The target was the bacterial protein MafB, or possibly one domain of it.

Target sequence: MPTGNLSRGSTGRTAPNDLKEQLAMGSAMSNPSAGIALPNVKMADTRWSMTEGWVKMRQNVNNVEIHYVQNTKTGMVDDFKFK

Starting minibinder sequence: SKELRAIRRRYRRIKRNLLRRLRRLRKQHSRRKVRKIERILRNQFRDFEKSIKKLEKSSKTKKLSKNNVRRFERILKLFDKAKDDLEEELKEPQ

Here is the predicted structure of the unmutated complex.
Amino acid sequence: MPTGNLSRGSTGRTAPNDLKEQLAMGSAMSNPSAGIALPNVKMADTRWSMTEGWVKMRQNVNNVEIHYVQNTKTGMVDDFKFK
Amino acid sequence: SKELRAIRRRYRRIKRNLLRRLRRLRKQHSRRKVRKIERILRNQFRDFEKSIKKLEKSSKTKKLSKNNVRRFERILKLFDKAKDDLEEELKEPQ
């Protein structure tokens, strides 16, 4: 029964599978300010708490979805992953 | 700082090698496809150079941000991997 694999596309992966994903991640990491904030997403990891100013961010680059976090107070970014 | 100088030195080597590889590939493959990839990479080079200059200014007046150093190191790994993967990506499907 293959139904147990439905959530694999939602896991955070950090390694690109091909050049397309590699270029997309490179673009997002080189220009993180181009992303879109997702302020309603819960920040469950204490390393990146909302009270410290962290917000979930996303970019879609050439049909590659990339999520990360950004601190609205300091401008720092972290946790770049493929969706 | 010592970390930033190492990052910049590695970047210059990787950029030089990557541009040399792209020049060779332009002779062997579709000019349009190679130019698109080159344009994307040159934009990333520009953004990376801006970011490292900004970090250097910050390190003069503020503590060095480890998050930005790790981000730059990961970007360098992506550039280096692109050098290795360019020929495979440009192969035509069978």

All structures and binding effects described here came from computation, not from experiment.

The first step, N67D, was predicted to destabilize the complex severely. In the binder's third helix, Asn67 had rested against the target's Met76 and hydrogen-bonded to its Asp78. Aspartate kept the packing but replaced that bond with a negative charge beside another negative charge. The repulsion probably outweighed new contacts that binder Ala82 and Asp85 made farther along the helix.

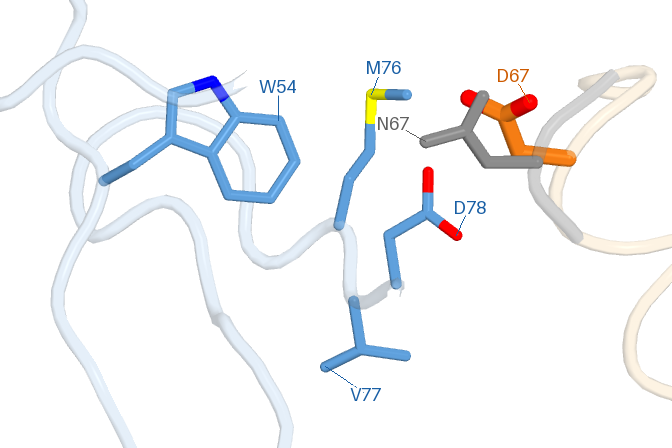
N67D near Met76, Val77 and Asp78, with the old side chain in gray, the new one in orange and target residues in blue. Here and below, any dashes link polar atoms that lie close in one sampled model; only those that persist from model to model count as bonds in the text.

With D47R/I75T, predicted binding was greatly reduced. In the second helix, Asp47 had lain against the target's Ser30 and Asn31, and the longer arginine reached its Ser27 and Gln59 to form hydrogen bonds. In the third helix, Ile75 had packed on target Met29, which the smaller, polar threonine only grazed. Losing that hydrophobic contact may have been costly, but neither substitution was tested alone.

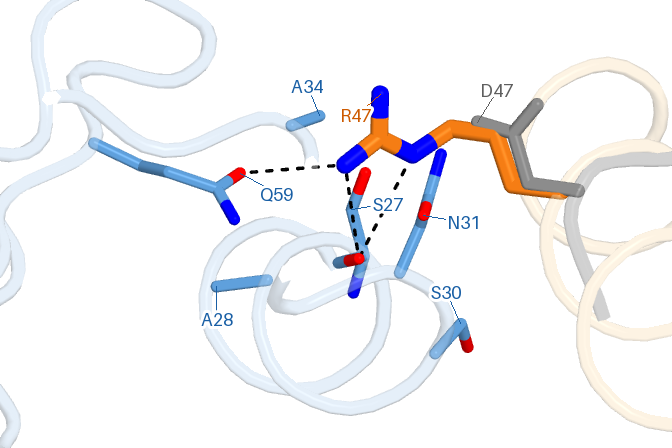
D47R near target Ser27, Ser30, Asn31 and Gln59, with the old binder superimposed on the new pose.

A82R made the design far less likely to bind, by the model. Ala82, in the third helix, had only brushed the target's Leu19 and Gln22, and with arginine there the binder could not be placed reliably. A small residue that makes little contact may still matter because it lets two helices lie close together.

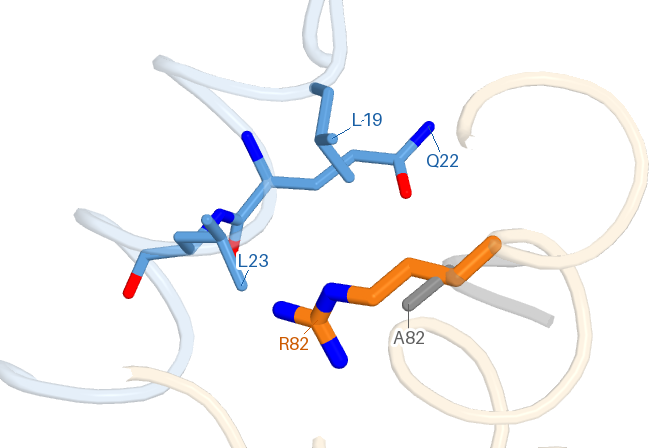
A82R beside target Leu19, Gln22 and Leu23.

The next step, L78I/L86F, was expected to hurt badly. Both positions lie in the third helix. Isoleucine kept Leu78's packing on the target's Gln22 and Met25, although the backbone hydrogen bond to Gln22 now came from binder Ala82. Phe86 packed on target Leu19, which Leu86 had scarcely reached. These contacts did not explain so large a loss, or show which substitution caused it.

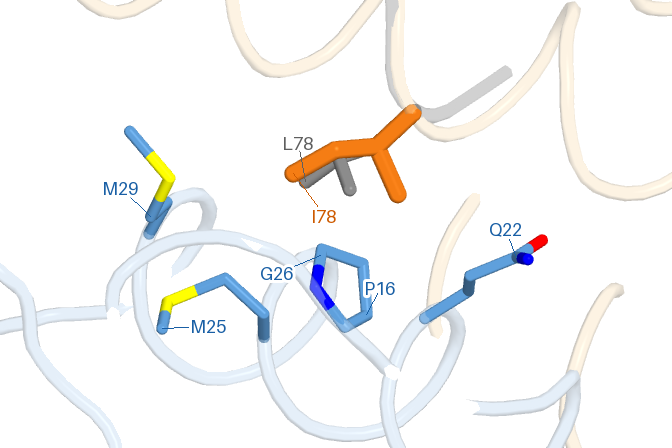
L78I among target Pro16, Gln22, Met25 and Met29.

D47E/R74Y left predicted binding essentially unchanged. Glu47 exchanged the packing on target Ser30 and Asn31 for a hydrogen bond to Ser27. In the third helix, Tyr74 stayed against target Met29 but lacked the arginine's hydrogen bonds to the backbone of Thr14 and Phe80. Binder Ser51 and Ile75 settled onto target Ser30, so gains may have offset losses. The running best was kept.

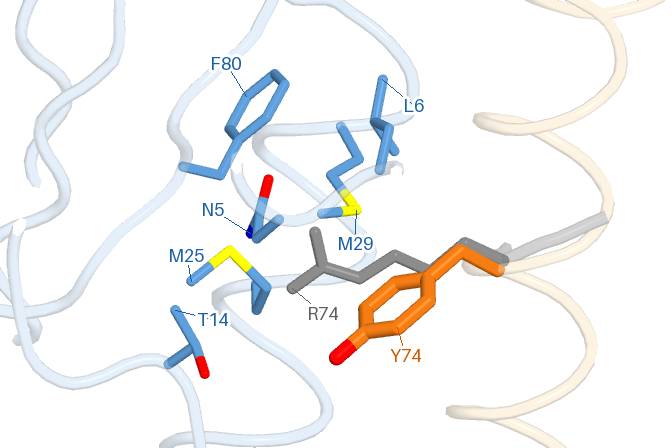
R74Y near target Thr14, Met25, Met29 and Phe80.

After R71A/R74I, the modelled interface deteriorated sharply. Arg71, a helical turn before Arg74, had hydrogen-bonded to the backbone of target Met29 and packed on Met29, Val77 and Phe80. Arginine can offer both a long hydrocarbon stem and a hydrogen-bonding tip, while alanine and isoleucine are shorter and wholly nonpolar. With both arginines gone, no trustworthy pose emerged, and the loss could not be divided between them.

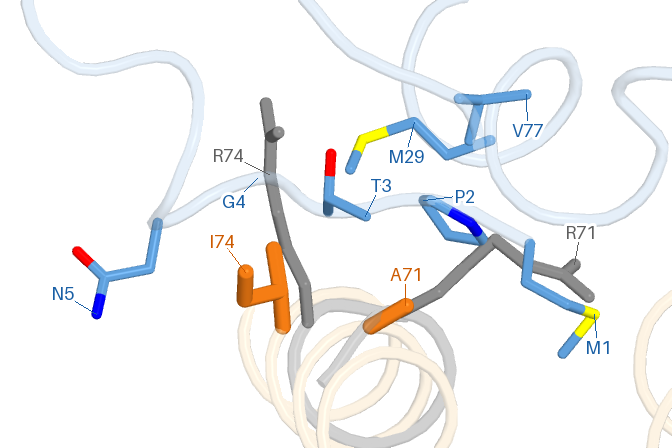
R74I and R71A, with target residues including Asn5, Met29 and Val77.

I40F/S51L, both in the second helix, was predicted to destabilize the complex. Ile40 had packed on target Leu23, and phenylalanine extended that contact to Ala24, Val61 and Asn62. Leu51, like the serine before it, hardly met the target near Ser30. Binder Arg71 also slipped off target Phe80. The added bulk may have shifted the fit, so wider contact at one position did not mean a better design.

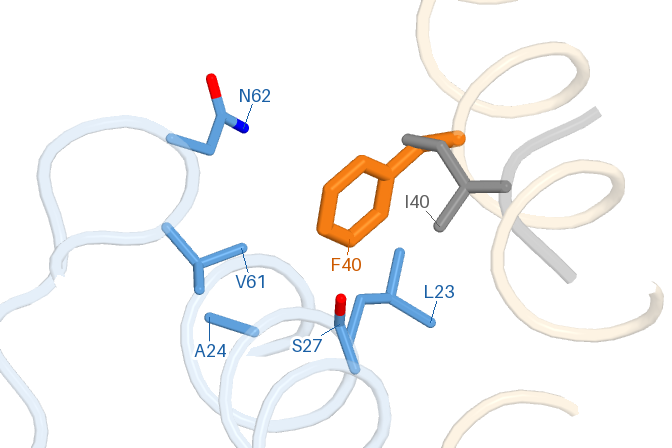
I40F near target Leu23, Ala24, Val61 and Asn62.

Predicted binding fell steeply with L78T/E89L. Threonine only skimmed the target's Gln22 and Met25, where Leu78 had packed. Near the end of the third helix, Leu89 made no lasting contact, whereas Glu89 had lain on target Leu19. Both changes at position 78 had introduced a side chain branched next to the backbone, which helices accommodate less readily than leucine, but each had come with another substitution.

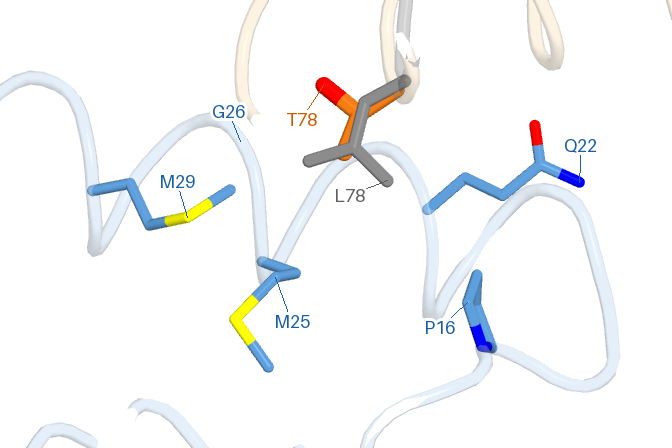
L78T among target Gln22, Met25, Gly26 and Met29.

By the model, R71T/D85G was about as likely to bind as the running best, which stayed in place. Thr71 lost the hydrogen bond to target Met29 and made only glancing contact with Met29 and Val77. Gly85, like Asp85, lay at the fringe of target Leu19 and Gln22. The contacts did not explain this tolerance, but Arg71 appeared replaceable, at least in this pairing.

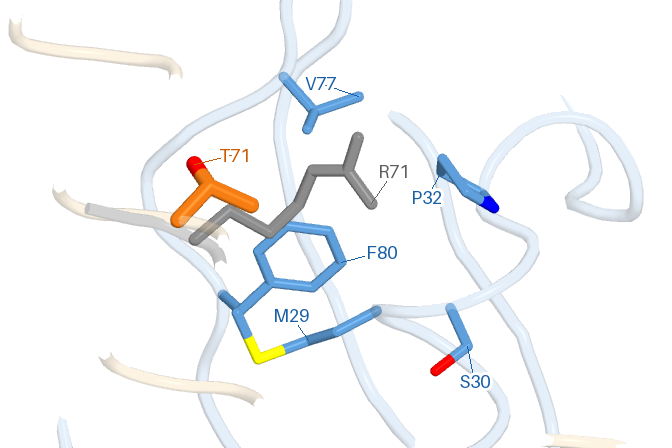
R71T near target Met29, Pro32, Val77 and Phe80.

Q44P was expected neither to help nor to hurt, and was not adopted. Gln44, in the second helix, had hydrogen-bonded to target Ser27 and the backbone of Leu23 while packing on Gly26 and Ser27. Proline, usually disruptive in a helix, lost those bonds but packed on Leu23 and Ser27. Binder Asp47 took up a bond to target Ser27 and Phe79 reached target Leu23, which may have compensated.

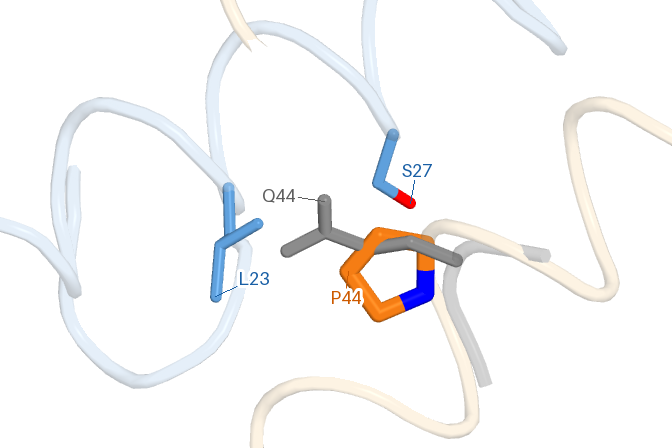
Q44P beside target Leu23 and Ser27, with the old binder overlaid on the new pose.

With D47N, predicted binding improved, and this design became the running best. Asparagine packed on the target's Ser30 and Asn31 just as aspartate had, and binder Ile75 gained contact with Ser30. That contact had also appeared in steps with no net benefit, so it explained little. A neutral amide of the same size may be easier to bury against these uncharged polar residues.

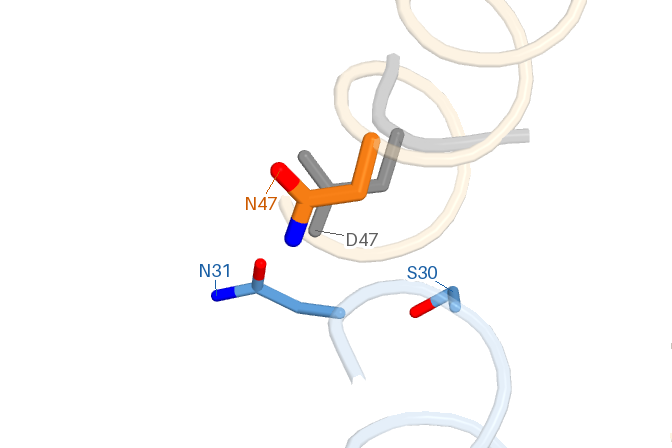
D47N against target Ser30 and Asn31.

R74M, made on the new running best, was predicted to destabilize the complex greatly. Methionine kept the packing on target Met29 but could not bond to the backbone of Thr14 and Phe80. In the second helix, Gln44 lost its bond to target Ser27 and Asn47 left target Ser30. Tyrosine had given up the same backbone bonds without a net penalty, albeit alongside D47E, so the wider shift may have mattered more than those bonds.

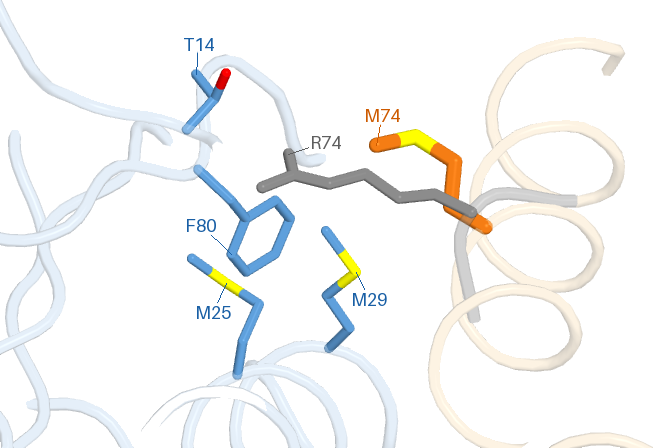
R74M near target Thr14, Met25, Met29 and Phe80.

I37V made no real difference to predicted binding and was not carried forward. In the second helix, Ile37 had been in slight contact with the target's Leu19 and Leu23, and valine packed on Leu23. Either branched hydrophobic residue seemed adequate at this edge of the interface.

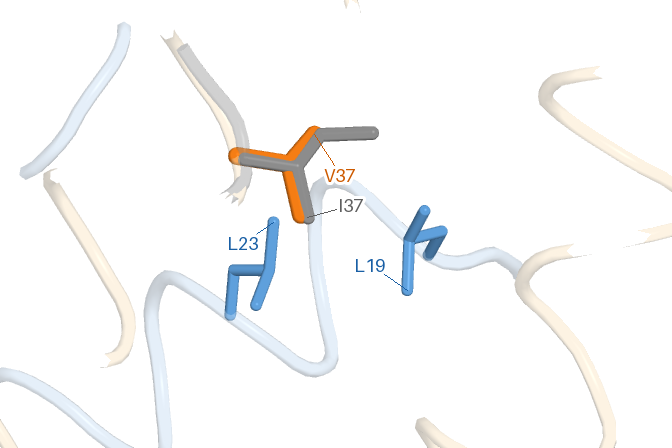
I37V beside target Leu19 and Leu23.

The modelled interface deteriorated with Q44I. Isoleucine packed on the target's Leu23, Gly26 and Ser27 but could not make the glutamine's hydrogen bonds, and binder Ser51 gained a bond to the backbone of target Ser30. Proline had also lost the glutamine's bonds, but there residue 47 had picked up a bond to Ser27. The lack of such a replacement may account for the difference.

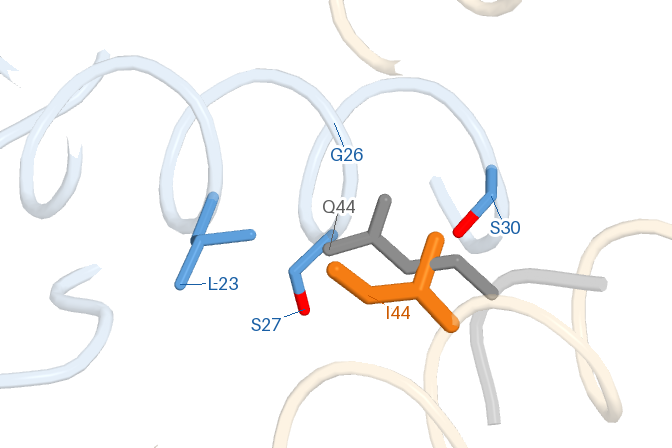
Q44I against target Leu23, Gly26, Ser27 and Ser30.

L86N left the design much less likely to bind, by the model. Leu86 had touched target Leu19 only lightly, and asparagine had no consistent contact with the target. So slight a contact hardly explained the size of the loss. Leucine may also have supported the binder's own fold, since asparagine is polar and a poorer helix former.

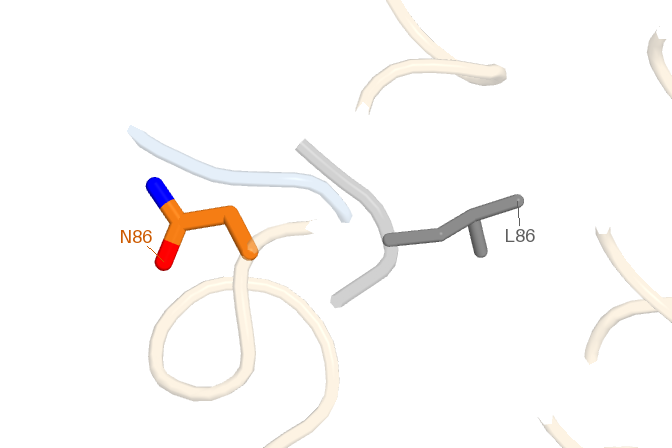
L86N, with the old binder superimposed on the new pose and no target residue near enough to draw.

Q44I/L64E was predicted to stabilize the complex and became the running best. Ile44 again packed on target Leu23, Gly26 and Ser27. In the third helix, Leu64 had made no sustained contact, whereas Glu64 packed on target Thr74 and Met76. Binder Lys63 joined it on Met76, and Lys36 hydrogen-bonded to target Asn62. Binder Asn67 lost its bond to target Asp78, and Arg71 moved from target Val77 and Phe80 to Pro32. Because Q44I alone had been unfavorable, L64E made the difference here, perhaps by seating this end of the helix on the target's strand. Whether it would help without Ile44 was not tested.

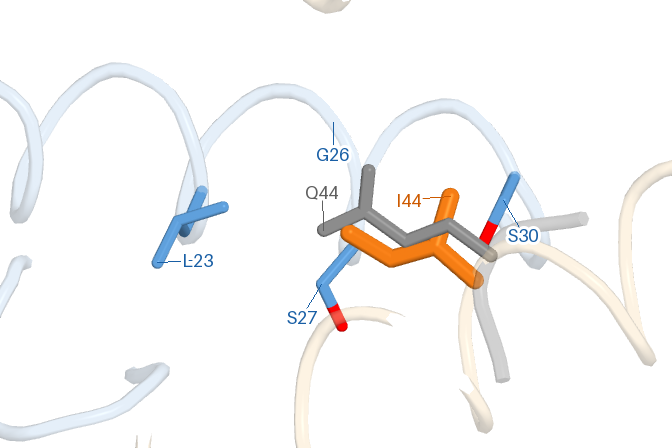
Q44I, from the Q44I/L64E pair, against target Leu23, Gly26, Ser27 and Ser30.

The best design overall carried Q44I/D47N/L64E. Its interface was modelled with confidence, and its predicted binding was far better than that of the starting design.

Final sequence: SKELRAIRRRYRRIKRNLLRRLRRLRKQHSRRKVRKIERILRNIFRNFEKSIKKLEKSSKTKKESKNNVRRFERILKLFDKAKDDLEEELKEPQ

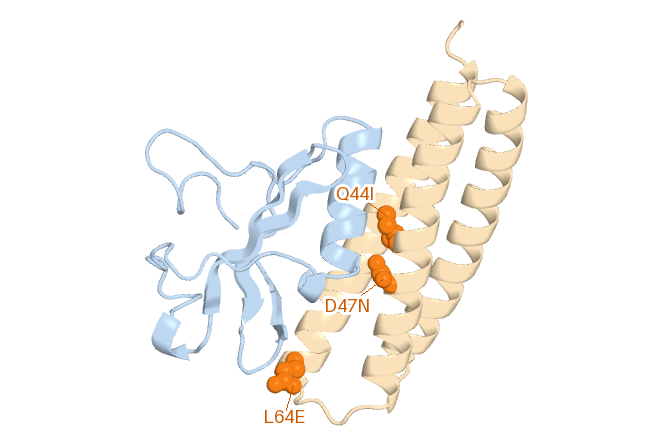
The whole final complex, with the target in pale blue, the binder in pale orange and side chains that differ from the start as orange spheres.

The predictions favored a binder that laid its second and third helices along the target helix running from Leu19 to Ser30. Hydrophobic side chains at binder positions 37, 40 and 41 covered target Leu23, joined by Ile44 when Glu64 was also present. Binder Ile75 and Leu78 covered target Met29 and Met25, and Leu86 met target Leu19. Arg71 and Arg74 also lay on Met29, though each could be replaced in a particular pairing. Among polar residues, the predictions favored neutral Asn47 against target Ser30 and Asn31, and Glu64 and Asn67 against target Met76. Binder Asp85 and the backbone of a small Ala82 hydrogen-bonded to target Gln22.

The predictions disfavored a negative charge at binder position 67 beside target Asp78, bulky arginine at 82, methionine at 74 and asparagine at 86. Replacing both Arg71 and Arg74 with shorter nonpolar residues also fared poorly. Threonine at 75 or 78 and isoleucine at 78 appeared only in unfavorable pairs, so the evidence against them was less direct.